Target sequence: MAGLTPTRTNNQNVRDHTWLASREGVENARSITLHYASLNAAGTHKLENWVRGGTPLGEITTAGATKGQLGLYDPTATDGRQKHAGFLLDSVQLSDPVTGQANTPITGALHQRGQVLVNRLPVAFDASDADVSPYFIYRTQ

Starting antibody Fv: VH: EVQLVQSGAEVKKPGSSVKVSCKASGYTFTLYAMHWVRQAPGQGLEWIGEIKILKDKTKYNQKFKDRATLTVDKSTSTAYMELSSLRSEDTAVYYCARTDGKYLTYYMDVWGQGTLVTVSS VL: DIQMTQSPSSVSASVGDRVTITCKASQSFYYGVAWYQQKPGKSPKLLIYKASTLQSGVPSRFSDSGSGTDFTLTISSLQPEDFATYFCQQYMLSPFTFGGGTKVEIK

Predicted starting complex, target first:
Amino acid sequence: MAGLTPTRTNNQNVRDHTWLASREGVENARSITLHYASLNAAGTHKLENWVRGGTPLGEITTAGATKGQLGLYDPTATDGRQKHAGFLLDSVQLSDPVTGQANTPITGALHQRGQVLVNRLPVAFDASDADVSPYFIYRTQ
Amino acid sequence: EVQLVQSGAEVKKPGSSVKVSCKASGYTFTLYAMHWVRQAPGQGLEWIGEIKILKDKTKYNQKFKDRATLTVDKSTSTAYMELSSLRSEDTAVYYCARTDGKYLTYYMDVWGQGTLVTVSS
Amino acid sequence: DIQMTQSPSSVSASVGDRVTITCKASQSFYYGVAWYQQKPGKSPKLLIYKASTLQSGVPSRFSDSGSGTDFTLTISSLQPEDFATYFCQQYMLSPFTFGGGTKVEIK
Repeated sequence: MAGLTPTRTNNQNVRDHTWLASREGVENARSITLHYASLNAAGTHKLENWVRGGTPLGEITTAGATKGQLGLYDPTATDGRQKHAGFLLDSVQLSDPVTGQANTPITGALHQRGQVLVNRLPVAFDASDADVSPYFIYRTQ
Repeated sequence: EVQLVQSGAEVKKPGSSVKVSCKASGYTFTLYAMHWVRQAPGQGLEWIGEIKILKDKTKYNQKFKDRATLTVDKSTSTAYMELSSLRSEDTAVYYCARTDGKYLTYYMDVWGQGTLVTVSS
Repeated sequence: DIQMTQSPSSVSASVGDRVTITCKASQSFYYGVAWYQQKPGKSPKLLIYKASTLQSGVPSRFSDSGSGTDFTLTISSLQPEDFATYFCQQYMLSPFTFGGGTKVEIK
């Protein structure tokens, strides 16, 4: 049965920036392709089929189809995601809410510098870890 | 089944050191962090520090920074906590506890049975 | 350091009672509170983590709520095996700190 699938977008949920301590770097965020498999993992970074803005990301550097994609920062990974690259700027929908099918490619924005309120991130984040990006000022308020 | 088995109870004199072991089994040791927490008799829980096992990275509660040393032996899947310059207020049960090293988590899902360290003059 | 102030320090309750335990943080945060149960002579056992996610094998009568500075653990219908001491823990900011504990006693 071929038919129109209604699609609904709510931009107000996309721009929850309560974790930002400044607007520095927002207009210069890098356009990225997101890594579905790591971001689809269960965790506080997800709300239903969305990944929350403020999710820490790492870039896949291993050769293959996913090279260059930004996935969930994982200090135990060996595919490049163990190095913190920045934060997802705006919440992103991983899959179609009607069909359930993954949205591939998934486009997002990488926040690469500025000031971050660590206590407002969607995950516990250890800003003192040597693997985290040095291009942020990490604050607790 | 995931298990953390700690070394036996110790009695120490003030000024000495103690080294408590914690042998892990039933999971991939390097994918987790190991925490050390103590509980003085009749008291609450106090976090000593963590070691992120994959890269051997440590973080300490500042109260213990100059006296505590956390290490691991990856070949035996064993974590160690050494506490030096012992005092009577260090008398406590010392626990190892693991956390999932992925997904940036710091809650402790498996605990060792505890090691009583008694410091008496 | 974030101080976690837990109340009450003890509660006497009967089987079937609803029990509520509160932790107040000295600093606001959104996620990162876990709850533990400890029986006498035993090590702590994780009950709830990651925004109300129950640890495997934990009965559904345990629930939590809260954000900001105020967090609660609720036992909806107390059972004989629930008499223990309960601790909250913040795991958002190092050093990771625990509440002082709440002893739940039979009566």

The target is a LamD-like capsid decoration protein from Zierdtviridae, and the site consists mostly of loops. At the start, lysines of CDR-H2 face the target's acidic D126, D129 and D131, CDR-H3 lies against Y73, P75, V123 and A124, and the light chain covers T44, R52, N119 and P122.

Antibody residues carry H: or L: for the heavy or light chain, target residues have no prefix, and numbering is sequential along each chain. None of these antibodies has been made or assayed; all structures and outcomes are predictions. Each mutant is built on, and compared with, the incumbent, the best design so far.

Q: What does H:K55N + H:Y103I do to the starting design?

A: It brings a large predicted loss. H:K55 normally forms a salt bridge with D131, and H:Y103 rests on A41 and L72. The mutant cannot be placed reliably on the target, so its contacts are unknown. Losing the charge, the ring or both could be responsible.

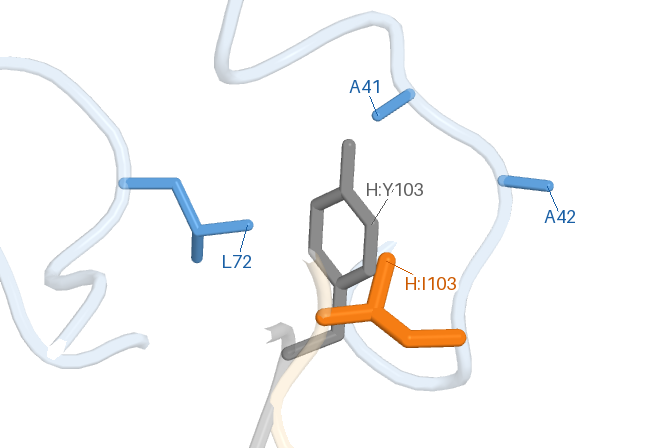
H:Y103I is shown near A41, A42 and L72, with the old side chain gray, the new one orange and target residues blue. Each close-up shows one of several predicted models, with close polar atoms joined by dashes; the text counts only contacts that most of the models share.

Q: How does H:G101L + H:K102R fare?

A: It far outperforms the start in silico and becomes the incumbent. Both old residues only graze the loop around D74 and T76, whereas H:L101 lies against T76 and H:R102 against D74. H:L104 also gains a backbone-to-backbone hydrogen bond with A124, although H:Y103 leaves L72. Together, the edits probably seat CDR-H3 more snugly.

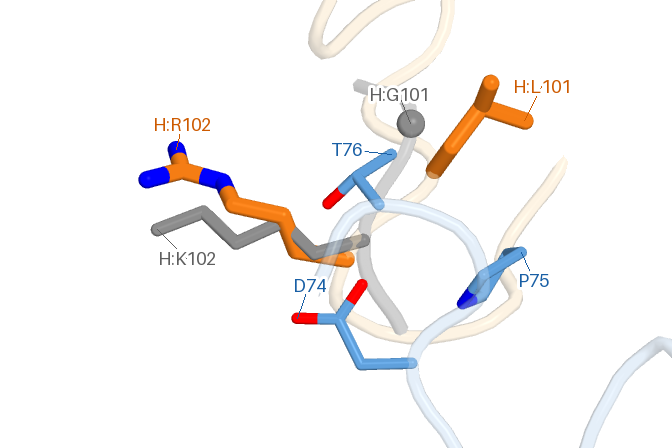
H:G101L + H:K102R is shown with target D74, P75 and T76.

Q: What follows from H:K52Y + L:Y31W?

A: Predicted binding is much weaker. H:Y52 touches P75 but cannot replace the lysine's salt bridges to D126 and D129. L:W31 keeps T44 and meets R52, giving up the tyrosine's contacts with P122 and V123 and its hydrogen bond to the A124 backbone. Aromatic packing seems a poor exchange for these polar interactions.

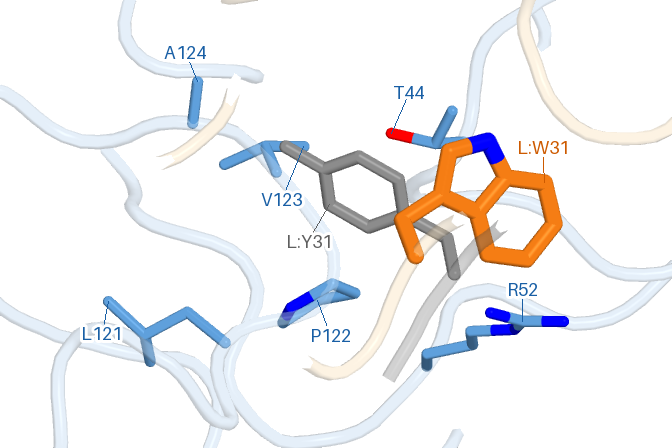
L:Y31W appears among target T44, R52, P122, V123 and A124.

Q: What about H:Y107E + L:Y30D + L:V33L?

A: The modelled interface improves, and all three edits carry forward. L:Y30 leans on R52 and P122, while L:D30 pairs with the positive R120, a plausible source of the gain. The other two positions make no lasting target contact before or after, but may influence loop shape. Elsewhere, H:T105 reaches T44, L:Y91 reaches A124, and H:L104 leaves P75.

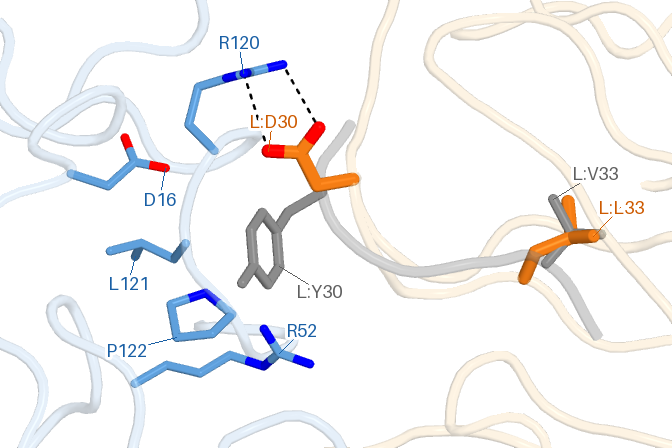
L:Y30D + L:V33L is drawn with target R52, R120 and P122.

Q: How does L:F29I + L:D30S compare?

A: The calculation favors it, making it the new incumbent. The salt bridge goes, but L:S30 still nestles against R120 and hydrogen-bonds to the L121 backbone, while L:Y31 loses touch with L121. A small hydroxyl side chain may fit closely here. Position L:29 only brushes N119 either way, though an indirect contribution is possible.

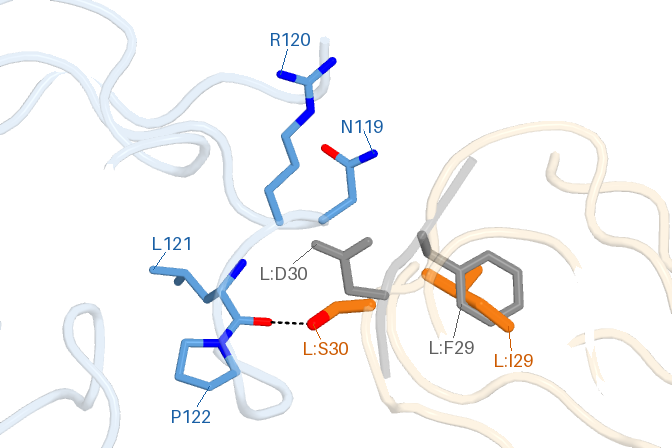
L:F29I + L:D30S is shown beside target N119 through P122.

Q: What happens with H:L104F + L:I29L?

A: The modelled interface deteriorates sharply. Phenylalanine keeps the leucine's contacts with P56, Y73 and V123 and adds packing against L72, P75 and A124, while L:L29 drifts from N119. However, H:T105 leaves T44, and the hydrogen bonds from L:S28 to N119 and L:Y31 to R52 disappear. L:Y31 finds other partners, but the rearrangement apparently costs more than it returns.

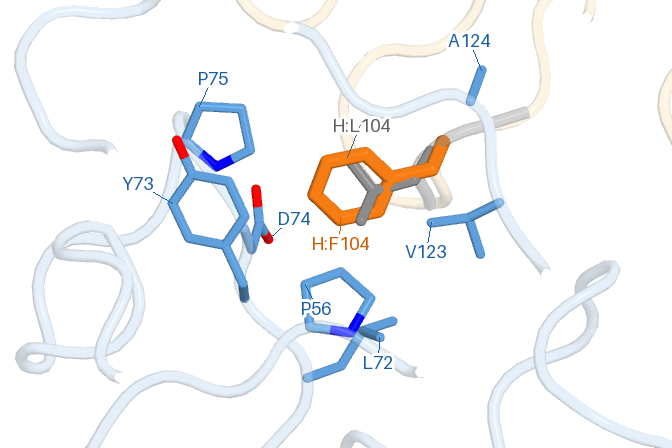
H:L104F appears with target P56, L72, Y73, P75, V123 and A124.

Q: What is the effect of H:R102I + L:I29T?

A: The pair is strongly disfavored by the calculation. Arginine lies against D74, whereas isoleucine only skims D74 and T76, suggesting that a long, positive side chain suits this acidic spot. L:T29 remains at the fringe of N119, so any harm from that edit is probably within the antibody.

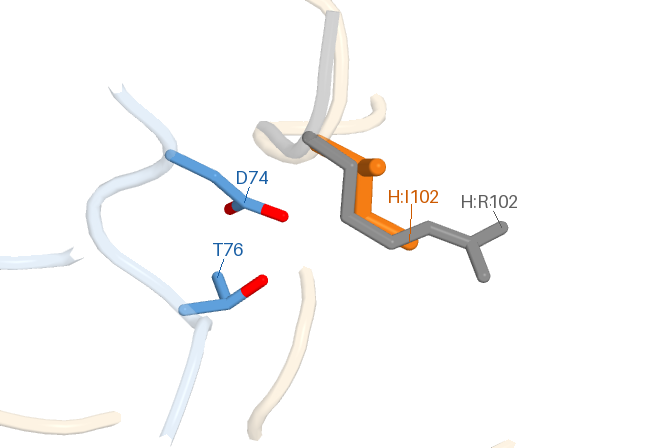
H:R102I is drawn beside target D74 and T76.

Q: Where does H:L54H + L:Q27R stand?

A: It is about level in silico, so the incumbent stays. Two marginal residues acquire hydrogen bonds to the target backbone, H:H54 at P75 and L:R27 at T140, and the histidine also rests on T76. Such bonds at the rim may do little more than replace bonds to water.

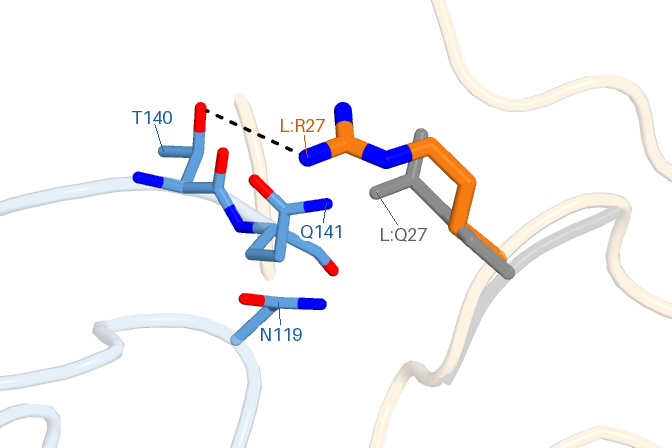
L:Q27R is shown near target N119, T140 and Q141.

Q: What comes of H:L31R + H:L54F + L:Y91F?

A: Predicted binding is essentially unchanged, and the edits are not kept. H:R31 loosens the leucine's contact with T76, H:F54 stays peripheral, and L:F91 meets A124 as tyrosine does. These positions may be tolerant, or small gains and losses may cancel.

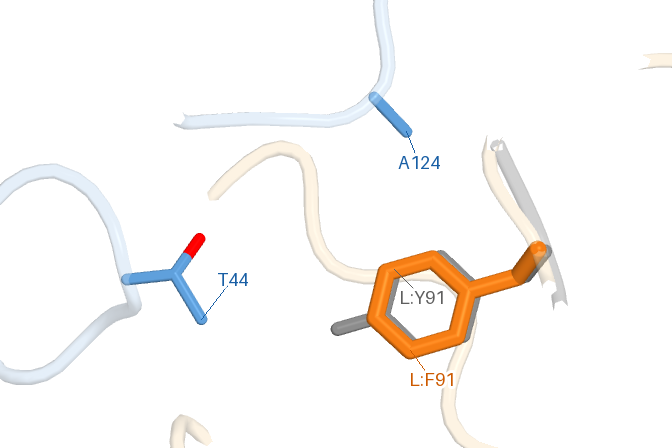
L:Y91F appears with target T44 and A124.

Q: And L:Y91F + L:P95S?

A: This mutant underperforms in silico. L:F91 keeps A124 and adds D126, but H:K57 loses its salt bridges to D126 and D129 and its hydrogen bond to S128. Position L:95 has no stable target contact in either form. Since L:Y91F also occurs in the preceding, neutral mutant, the loss of a loop-stiffening proline is a reasonable suspect, though unproven.

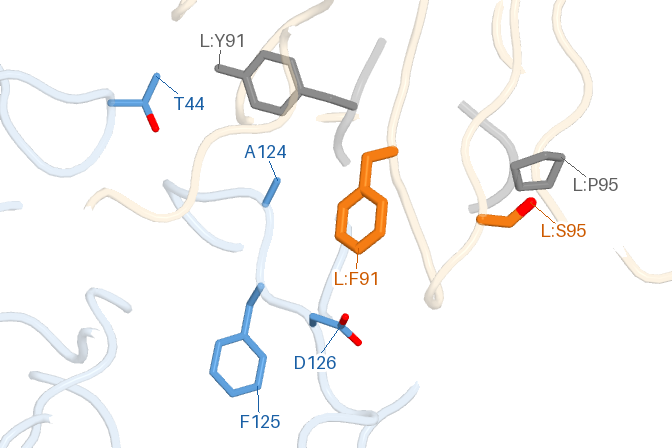
L:Y91F + L:P95S is drawn with target T44, A124, F125 and D126.

Q: How does the design respond to H:L101E + L:S30W?

A: The predicted loss is large. Glutamate loosens the hold on T76 and brings negative charge toward a loop containing D74. Tryptophan trades serine's contacts at R120 and L121 for R52 and P122, and may crowd L:Y31, which loses its hydrogen bond to R52. H:K52 and H:K57 also release D129, although H:K55 picks it up.

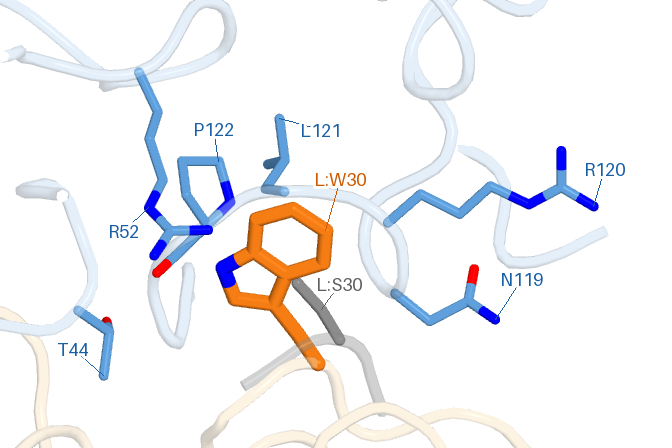
L:S30W is shown among target R52, R120, L121 and P122.

Q: What does H:L104W + L:K50Q yield?

A: Predicted binding is weaker. Tryptophan reaches P75 and F125 and hydrogen-bonds to the Y73 backbone, but lacks leucine's P56 contact and backbone bond to A124. Position L:50 shifts from A42 and G43 to T44. Meanwhile H:T105, L:S30 and L:Y31 lose packing against T44, R120 and P122 respectively, perhaps because the bulky ring displaces its neighbors.

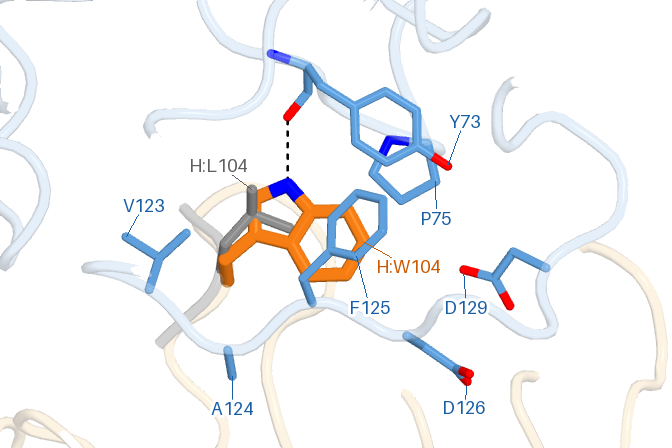
H:L104W appears with target Y73, P75, V123, A124 and F125.

Q: How does H:K57N + H:L104W turn out?

A: The calculation disfavors it. Tryptophan again spreads across P75 and F125, this time preserving the backbone bond to A124, yet H:T105 still loses T44. The short, neutral H:N57 scarcely reaches D129, where lysine engages D126, S128 and D129. Either edit could account for the decline.

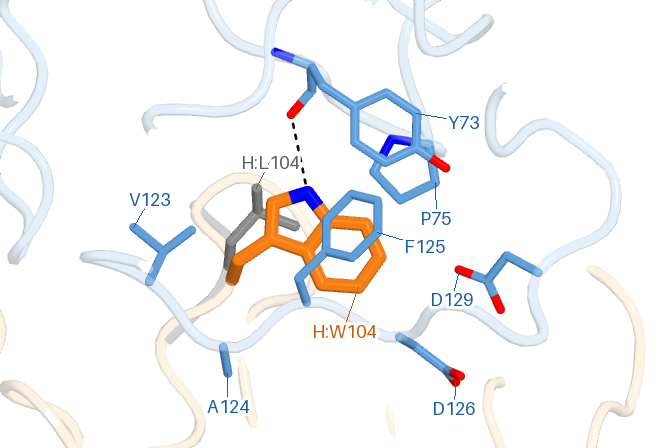
H:L104W is drawn with target Y73, P75, A124, D126 and D129.

Q: What results from H:T105D + H:E107P + L:S30N?

A: It underperforms by a wide margin in silico. The edits replace the threonine that meets T44 and the serine that meets R120 and L121, and put a proline, which restricts the backbone, into CDR-H3. No dependable bound arrangement emerges, so contacts cannot identify the cause.

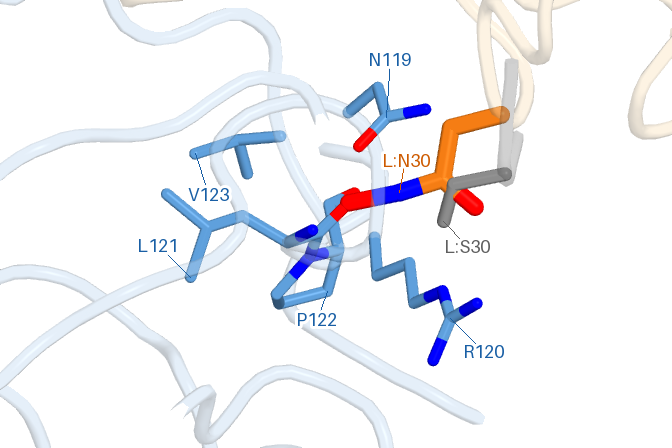
L:S30N is shown beside target N119 through V123.

Q: What happens with H:K55G + H:L104Y?

A: The modelled interface deteriorates. Glycine removes the salt bridge to D131. Tyrosine retains leucine's contacts and adds others, including L72, P75 and a hydrogen bond to the Y73 backbone. As with every aromatic tried at H:104, though, H:T105 comes away from T44, which suggests that the extra bulk has a price.

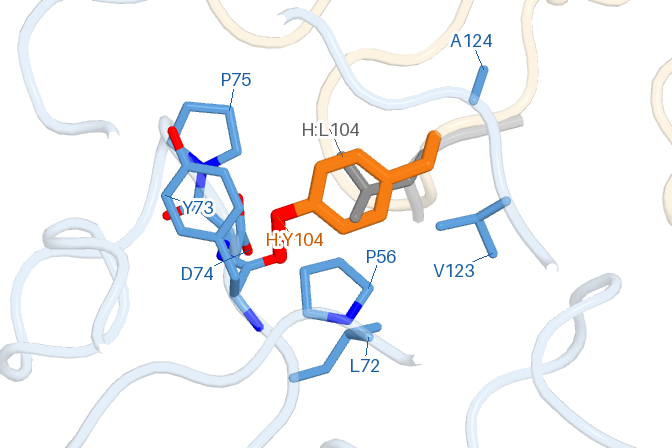
H:L104Y appears among target P56, L72, Y73, P75, V123 and A124.

The best design overall is the incumbent carrying H:G101L + H:K102R + H:Y107E + L:F29I + L:Y30S + L:V33L. It far outperforms the start in silico, and its interface is modelled with confidence.

Final sequence: VH: EVQLVQSGAEVKKPGSSVKVSCKASGYTFTLYAMHWVRQAPGQGLEWIGEIKILKDKTKYNQKFKDRATLTVDKSTSTAYMELSSLRSEDTAVYYCARTDLRYLTYEMDVWGQGTLVTVSS VL: DIQMTQSPSSVSASVGDRVTITCKASQSISYGLAWYQQKPGKSPKLLIYKASTLQSGVPSRFSDSGSGTDFTLTISSLQPEDFATYFCQQYMLSPFTFGGGTKVEIK

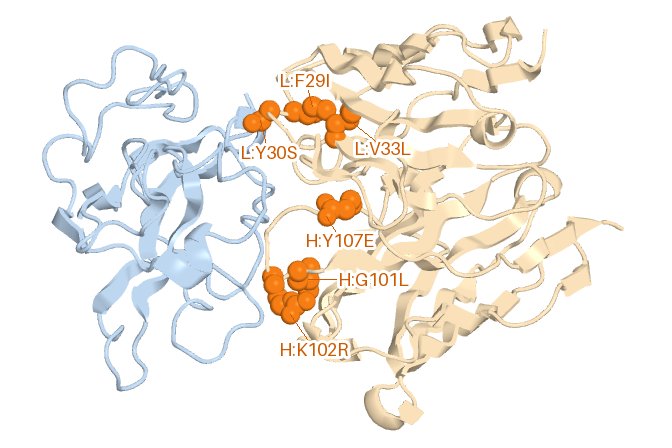
The whole final complex shows the target in pale blue and the antibody in pale orange, with side chains that differ from the start as orange spheres.

Against this target, the predictions favor positive side chains at H:52, H:55, H:57 and H:59, facing D126, D129 and D131. In CDR-H3 they favor leucine at H:101 against T76, arginine at H:102 against D74, and a moderately sized aliphatic residue at H:104, where leucine meets P56, Y73 and V123 and bonds through its backbone to A124 while H:T105 stays on T44. In the light chain they favor a small serine at L:30 beside R120 and L121, and tyrosine at L:31, offering a ring to T44 and P122 and a hydrogen bond to R52.

Because every mutant combines edits, these individual preferences are inferences. The calculations argue against removing the CDR-H2 charges, putting aromatics at H:104 or tryptophan at L:30 or L:31, placing acids at H:101 or H:105, and adding proline at H:107 or removing it at L:95. Extra contacts at one position bring no predicted gain when too much of the surrounding interface gives way.